# Minibinder replacements against an Altiarchaeales PIN family toxin

The target is the putative toxin-antitoxin system toxin component, PIN family, from unclassified Candidatus Altiarchaeales.

Target sequence: MKIVADTNTLISAFGWEGNEYQLIEKCLLGEVTMVLSLNILKEFKDVAKRPKFGFGDEDIDEFIDALIRICVVVQPEKKLEVSRDPKDNIILECAISGNVDYIVSGDGDLLDLEEYDGIGIVNAKEVLELIEKE

Starting binder: QRRRREELAQFLSGMASRAFRRFERRMERFAENPDFPDFPDNARPQRSYRIARFFYRLFAIQLRKAR

Modelled complex:
């Protein structure tokens, strides 16, 4: 099983011990493959630096380094304009380039799509349930 | 595969150690300024401790691996 996670899922995985964090543990154990792109990591860094999260710059950079070592990083060749929100298109581009099974997001707009091009859109709890069935 | 897992564990151990030192520095700064328990940014020691624990848990998982 291959997945891609949106920025808010990565933020939650880093800052809190919940389903998103458990997903990183599953990736580390090799139970699921997480795919990322440089554009996703750039957006993560920009969002994670917001003062409300309370992350230090060195901690953010080391988490990014850990993600690069744990995950598969791809370079999408196609630019998509499916959504007016460039952040959604960045996730979709990575998902297609990585040939992923699921997009992991808590964003209602993405979740309302349910799927794109045969790629399911689920939240972290749902994907953990899917991993357990395998 | 064993070499790759050992290298990842070593990197995660280093990350945990550095994060723990950042937590220690925040504890020292907090102790020096006890009249400001809510530092203006994210200087609260509890946040830094949680981040250090995050890296340590990943390191511990990699060492105990079920693979």
């Amino acid at each position: 099983m291959k997945i891609v996670a949106d920025t808010n899922t990565l933020i939650s995985a880093f800052g809190w011990e919940g389903n998103e964090y458990q997903l990183i543990e599953k990736c580390l154990l090799g139970e699921v493959t997480m795919v990322l792109s440089l554009n996703i990591l750039k957006e993560f860094k920009d969002v994670a630096k917001r003062p409300k999260f309370g992350f230090g710059d060195e901690d953010i950079d080391e988490f990014i380094d850990a993600l690069i070592r744990i995950c598969v990083v791809v370079q999408p060749e196609k630019k998509l304009e499916v959504s007016r929100d460039p952040k959604d298109n960045i996730i979709l581009e990575c998902a297609i380039s990585g040939n992923v099974d699921y997009i992991v997001s808590g964003d209602g707009d993405l979740l309302d799509l349910e799927e794109y091009d045969g790629i399911g859109i689920v939240n972290a709890k749902e994907v953990l349930e899917l991993i357990e069935k395998e | 595969q064993r070499r790759r897992r050992e290298e990842l564990a070593q990197f995660l151990s280093g990350m945990a150690s550095r994060a723990f030192r950042r937590f220690e520095r925040r504890m020292e700064r907090f102790a020096e300024n006890p009249d400001f328990p809510d530092f203006p940014d994210n200087a609260r020691p509890q946040r830094s401790y949680r981040i250090a624990r995050f890296f340590y848990r990943l390191f511990a998982i990699q060492l105990r691996k079920a693979r």

All structures and binding outcomes described here come from computation, not from measurement.

## Helix 1 and the target's acidic face

Round 1 changes A to V at position 19 and R to D at position 26, both in binder helix 1. The pair is predicted to be harmful, and the starting design remains the running best. Originally, A19 grazes target D59 and R26 grazes target G56; the variant cannot be placed reliably. Valine may crowd the interface, or aspartate may be repelled by this acidic region, but the effects cannot be separated.

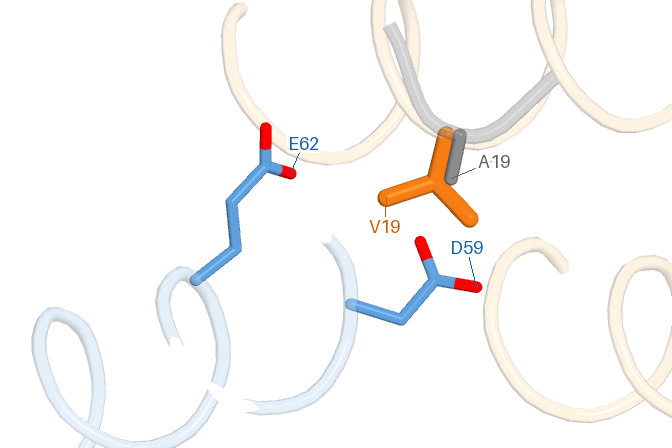
A to V at position 19 near target D59 and E62, with the old side chain gray, the new one orange and target residues blue. These views use one predicted model apiece and draw its polar contacts as dashes; the discussion ignores those that don't recur across predictions.

Round 2 combines M to A at position 15 with A to G at position 19. The result is inferior by the score and is dropped. Binder M15 lies against target E62, D65 and A66, and the variant has no dependable binding pose. Alanine probably cannot span that surface, while glycine may loosen the helix.

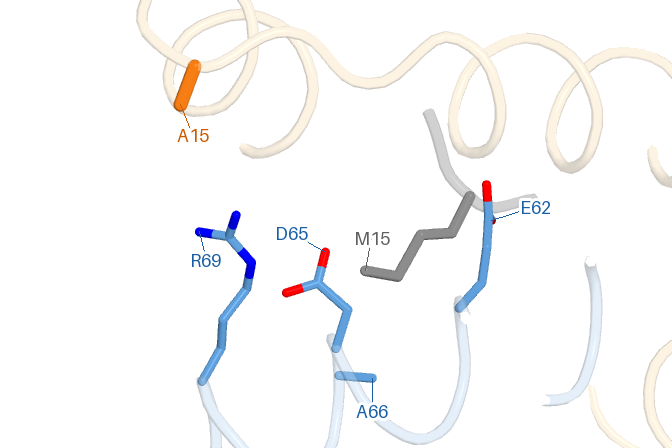
M to A at position 15, overlaid on the earlier pose, with target E62, D65, A66 and R69.

Round 3 tries M to D at position 15 alone, which is predicted to destabilize the complex. No clear pose emerges. A short, negative side chain would both give up methionine's packing and sit beside target E62 and D65, so lost contact and repulsion are plausible causes. M15 stays.

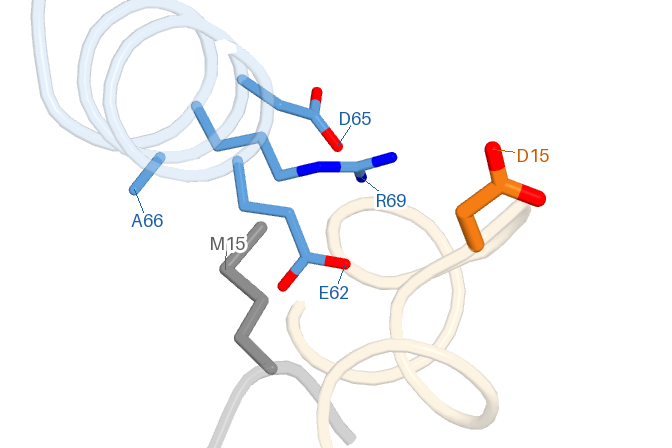
M to D at position 15, overlaid on the earlier pose, with target E62, D65, A66 and R69.

In round 4, R to Q at position 22 is predicted to be deleterious. Binder R22 rests on target E58 and D59 and forms salt bridges with them and with E62. With glutamine, the binder's placement becomes uncertain. This acidic cluster seems to need the charge or reach of arginine, which is retained.

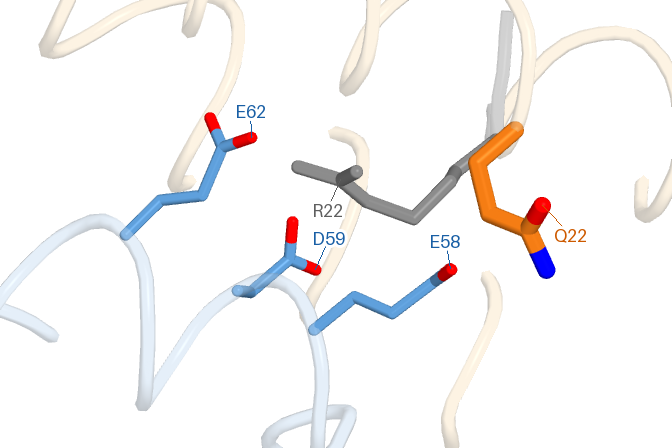
R to Q at position 22, overlaid on the earlier pose, with target E58, D59 and E62.

Round 5, R to K at position 25, is predicted to be neutral and is not adopted. Arginine forms a salt bridge with target E58, whereas lysine finds no lasting partner. The hydrogen bond from binder R50 to the backbone of target G15 also disappears, suggesting that neither interaction contributes much.

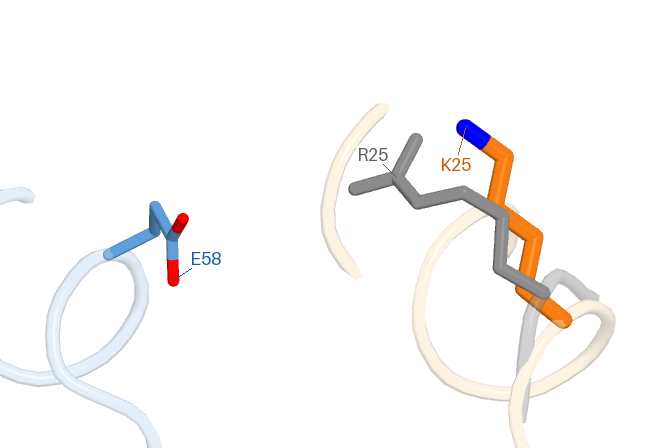
R to K at position 25, with target E58.

Round 6 changes R to M at position 4, near the start of helix 1, and is predicted to be harmless but no help. Neither side chain engages the target consistently, which may explain the indifference, although binder R18 stops packing against target E62. The running best is unchanged.

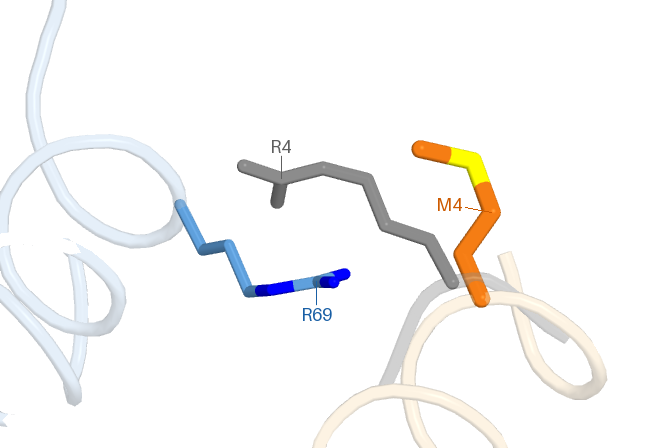
R to M at position 4, with target R69.

## Helix 2 and the aromatic patch

Round 7 introduces I to E at position 51, in binder helix 2. The replacement is predicted to be harmful and is discarded. I51 nestles against target F14, F55 and D59, while the variant has no reliable pose. Glutamate would put a negative charge against aromatic rings and next to an aspartate, probably a poor match for both.

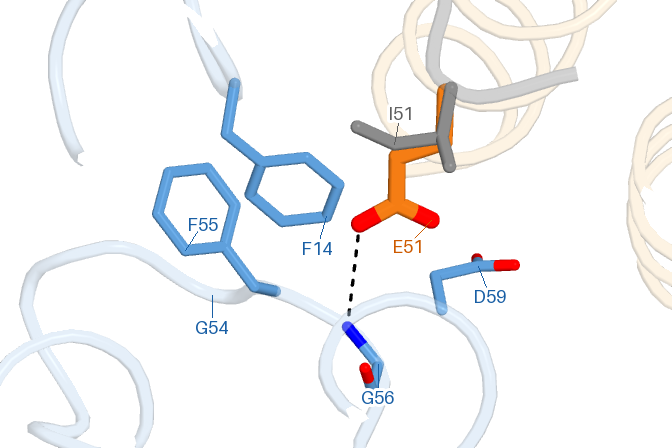
I to E at position 51, with target F14, G54, F55, G56 and D59.

Round 8, F to T at position 55, is inferior by the score, so phenylalanine stays. The binder's ring contacts target F14, E62 and F63, and without it the complex is not modelled with confidence. Threonine is smaller, more polar and less suited to a helix, and it likely leaves this patch poorly covered.

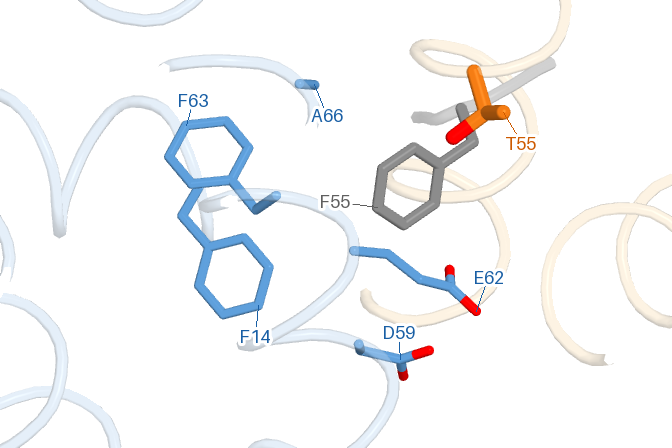
F to T at binder position 55, with target F14, D59, E62, F63 and A66.

Round 9 changes F to M at position 54. This is predicted to stabilize the complex, and the variant becomes the running best. Phenylalanine touches target F14, Y21 and F63; methionine instead lies against E17 and Y21, with a backbone hydrogen bond to Y21. Binder F11 gains contact with target A66. Meanwhile, binder M15 and F55 lose their packing against target D65 and E62, respectively, and binder R57 loses its hydrogen bond to Y21. A flexible hydrophobic side chain may let the helices settle better, though this mixed exchange of contacts offers no clear explanation.

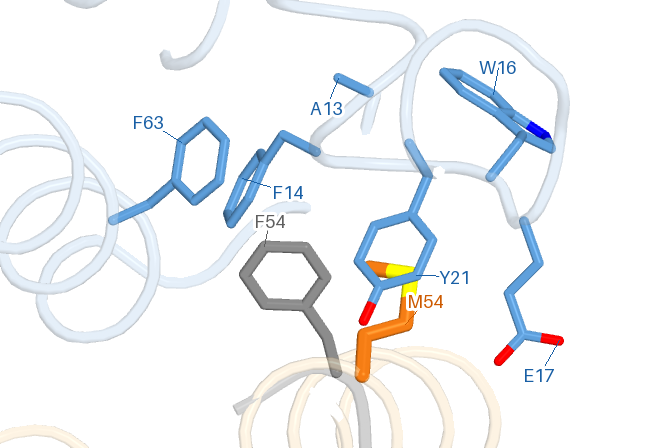
F to M at position 54, with target A13, F14, W16, E17, Y21 and F63.

## The flanks of the hydrophobic core

Round 10 pairs R to K at position 18 with R to Q at position 50. Together they are predicted to be deleterious, and neither is kept. K18 still touches target E62 but lacks arginine's salt bridge, and Q50 only brushes target G15, whose backbone R50 hydrogen-bonds. Binder M15 loses target A66, and M54 loses target E17 and the hydrogen bond to Y21. New hydrogen bonds link binder R44 and S48 to target G54 and D59, but binder D41 approaches the like-charged target D57. Poorer charge pairing may be responsible, though neither replacement is tested alone.

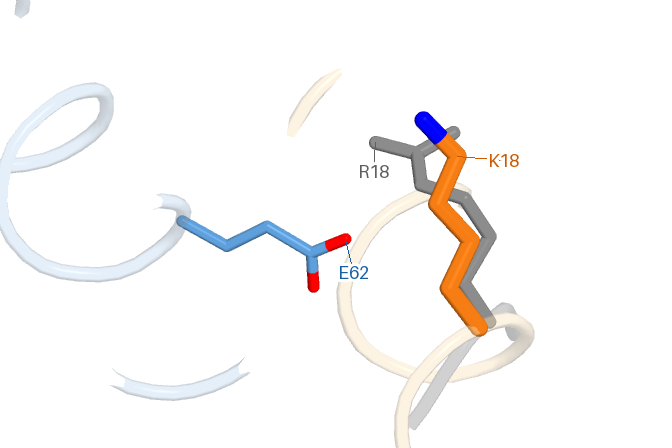
R to K at position 18, with target E62.

Round 11 changes A to V at position 19, L to K at position 58 and K to R at position 65. The variant is far inferior by the score and is set aside, with no trustworthy pose. In the running best, A19 skims target D59, L58 sits against target Y21 and L28, and K65 touches target L29 and hydrogen-bonds to the L28 backbone. Burying lysine at the hydrophobic position 58 is a likely cost, although V19 also appears in the unfavorable round 1.

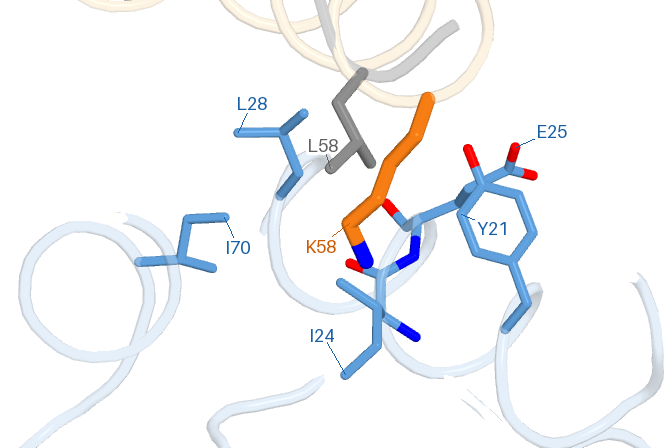
L to K at position 58, overlaid on the earlier pose, with target Y21, I24, E25, L28 and I70.

In round 12, F to W at position 11 in helix 1 is predicted to destabilize the complex and is not carried forward. Both rings lie against target D65, A66 and R69, so the contacts do not explain the difference. The larger indole may simply fit less comfortably.

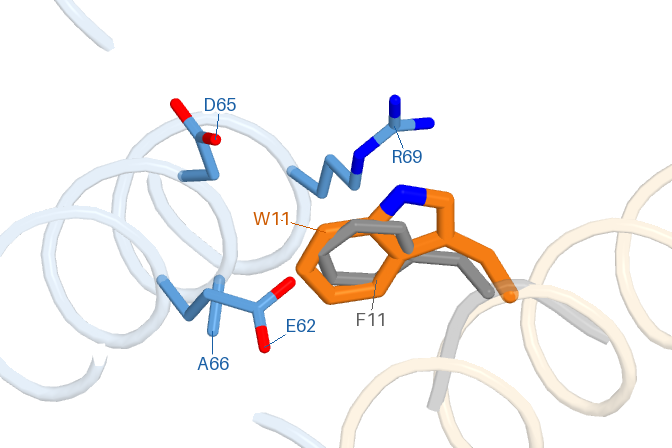
F to W at position 11, with target E62, D65, A66 and R69.

## The connecting loop and both ends of helix 2

Round 13 brings R to P at position 44 and I to V at position 51. The combination is predicted to be beneficial, and both enter the running best. In the binder's loop, R44 has no stable partner, whereas P44 lightly touches target G54. V51 preserves isoleucine's contacts with target F14 and D59, and binder M54 gains target G15. Proline may stiffen the loop, and valine keeps position 51 nonpolar where glutamate did not, but the gain cannot be assigned to either.

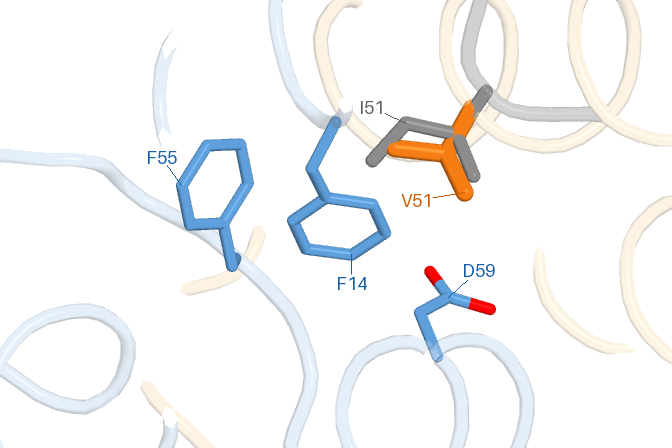
I to V at position 51, with target F14, F55 and D59.

Round 14 tries I to A at position 61 with L to E at position 63. The predicted effect is neutral, leaving the running best as it is. I61 reaches target E25, L28 and L29, while alanine reaches only E25; position 63 has no persistent target contact in either form. Binder L8 gains target L28, V51 gains target F55, and M54 trades target G15, W16 and E17 for F63. These gains and losses may cancel.

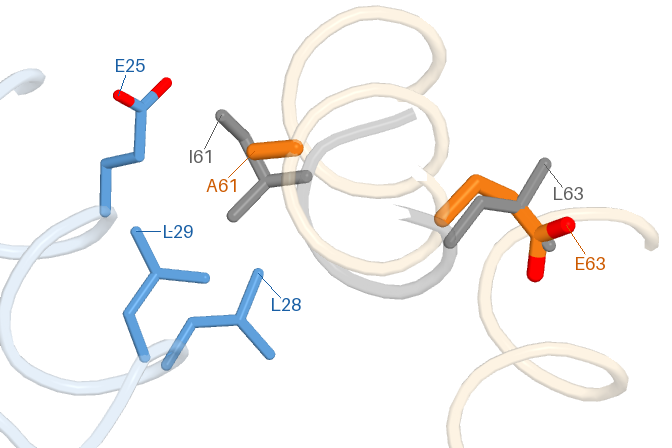
I to A at position 61 and L to E at position 63, with target E25, L28 and L29.

Round 15, M to G at position 15 back in helix 1, is predicted to be strongly deleterious, and M15 stays. Methionine here covers target E62 and A66, and the variant cannot be positioned with confidence. Glycine removes the side chain and tends to weaken helices. Together with the alanine and aspartate variants, this suggests that the site needs a long nonpolar group.

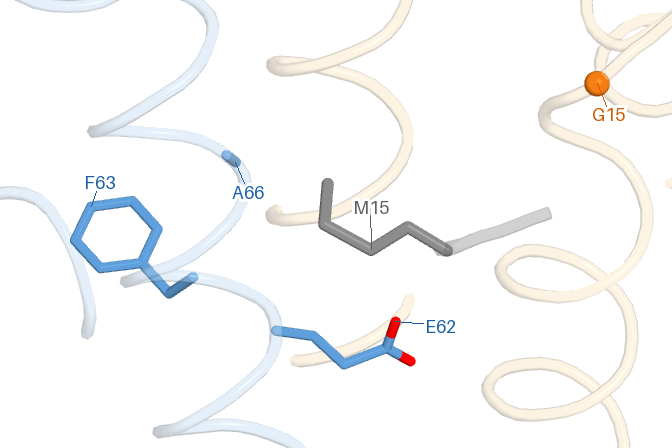
M to G at position 15, overlaid on the earlier pose, with target E62, F63 and A66.

Round 16 combines F to Y at position 11, R to M at position 47 and R to A at position 53. The set is predicted to destabilize the complex greatly and is rejected. Beforehand, F11 rests on target D65, A66 and R69. R47 hydrogen-bonds to the backbones of target G15 and F53 and lies along target G54 and F55, while R53 forms a salt bridge with target E17. The variant yields no convincing pose, but removing both arginines plausibly costs polar anchoring on an acidic surface.

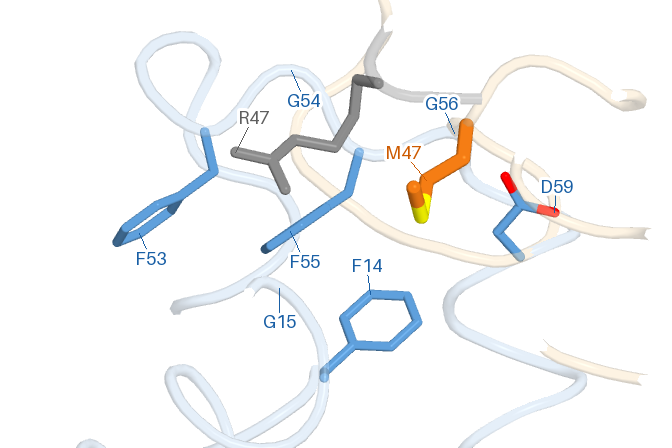
R to M at position 47, overlaid on the earlier pose, with target F14, G15, F53, G54, F55, G56 and D59.

Round 17 combines F to Y at position 11, R to M at position 47 and S to A at position 48. This set is superior by the score and becomes the running best. Y11 packs only against target R69. M47 gives up arginine's hydrogen bonds but contacts target W16, G54 and F55, an aromatic-rich surface that should suit methionine. A48, like serine, just grazes target D59. Binder L8 gains target L28, M15 gains target D65, and M54 shifts from target G15, W16 and E17 to F63.

No single replacement can be credited. The variant differs from that of round 16 only at positions 48 and 53, which points to the R53 salt bridge as important, although A48 may also help.

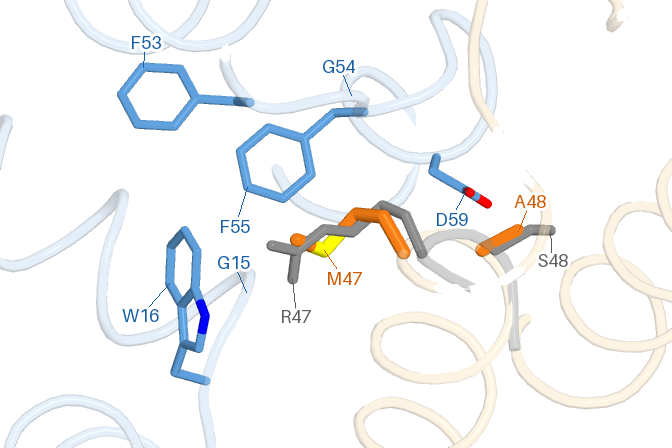
R to M at position 47 and S to A at position 48, with target G15, W16, F53, G54, F55 and D59.

Round 18 tests I to A at position 61 alone. It is predicted to be helpful and is kept. Alanine retains target E25 but no longer reaches L28 or L29, and binder L58 gains contact with E25. Binder R57 loses its salt bridge to E25, and K65 its hydrogen bond to the L28 backbone. A smaller side chain may let helix 2 seat better, though the contacts alone do not explain the gain. The neutral result in round 14 could reflect the accompanying E63 or the different residues at positions 11, 47 and 48.

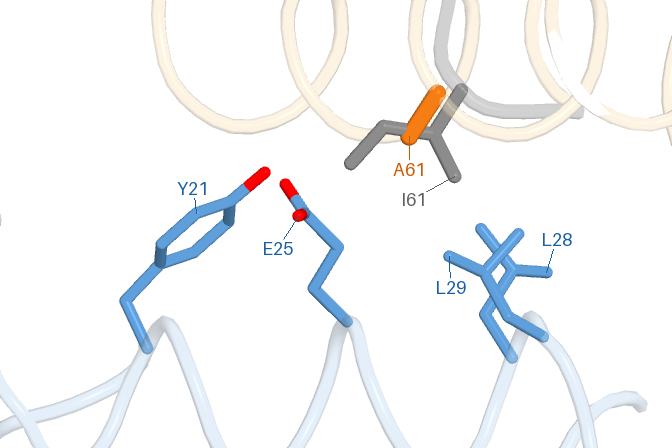
I to A at position 61, with target Y21, E25, L28 and L29.

## The whole interface

The overall best is the design from round 18, which is far superior to the start by the score and has a confidently predicted interface. It carries Y11, P44, M47, A48, V51, M54 and A61.

Final binder: QRRRREELAQYLSGMASRAFRRFERRMERFAENPDFPDFPDNAPPQMAYRVARMFYRLFAAQLRKAR

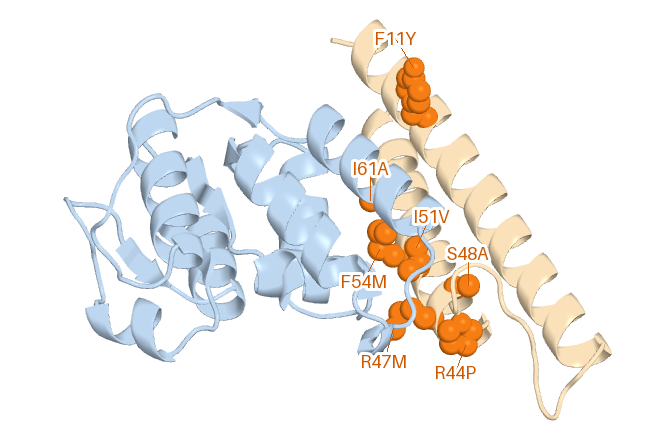
The final complex, with the target pale blue, the binder pale orange and side chains that differ from the start as orange spheres.

The predictions favor a hydrophobic face on helix 2, with binder V51, M54, F55 and L58 covering target F14, Y21, L28 and F63. Position 51 suits a branched nonpolar residue, position 54 prefers methionine to phenylalanine, and position 55 prefers phenylalanine to threonine. On helix 1, position 15 favors a long nonpolar side chain, and position 11 accepts phenylalanine or tyrosine better than tryptophan.

Around this core, the predictions favor positive charges facing the target's acids: most clearly binder R22 at target D59 and E62, and probably R53 at E17 and R18 at E62. The edges accommodate proline at position 44 and methionine at 47, and alanine is preferred at 61 in the final background. The predictions argue against shortening M15, neutralizing R22, or placing charged or small polar residues on the hydrophobic face.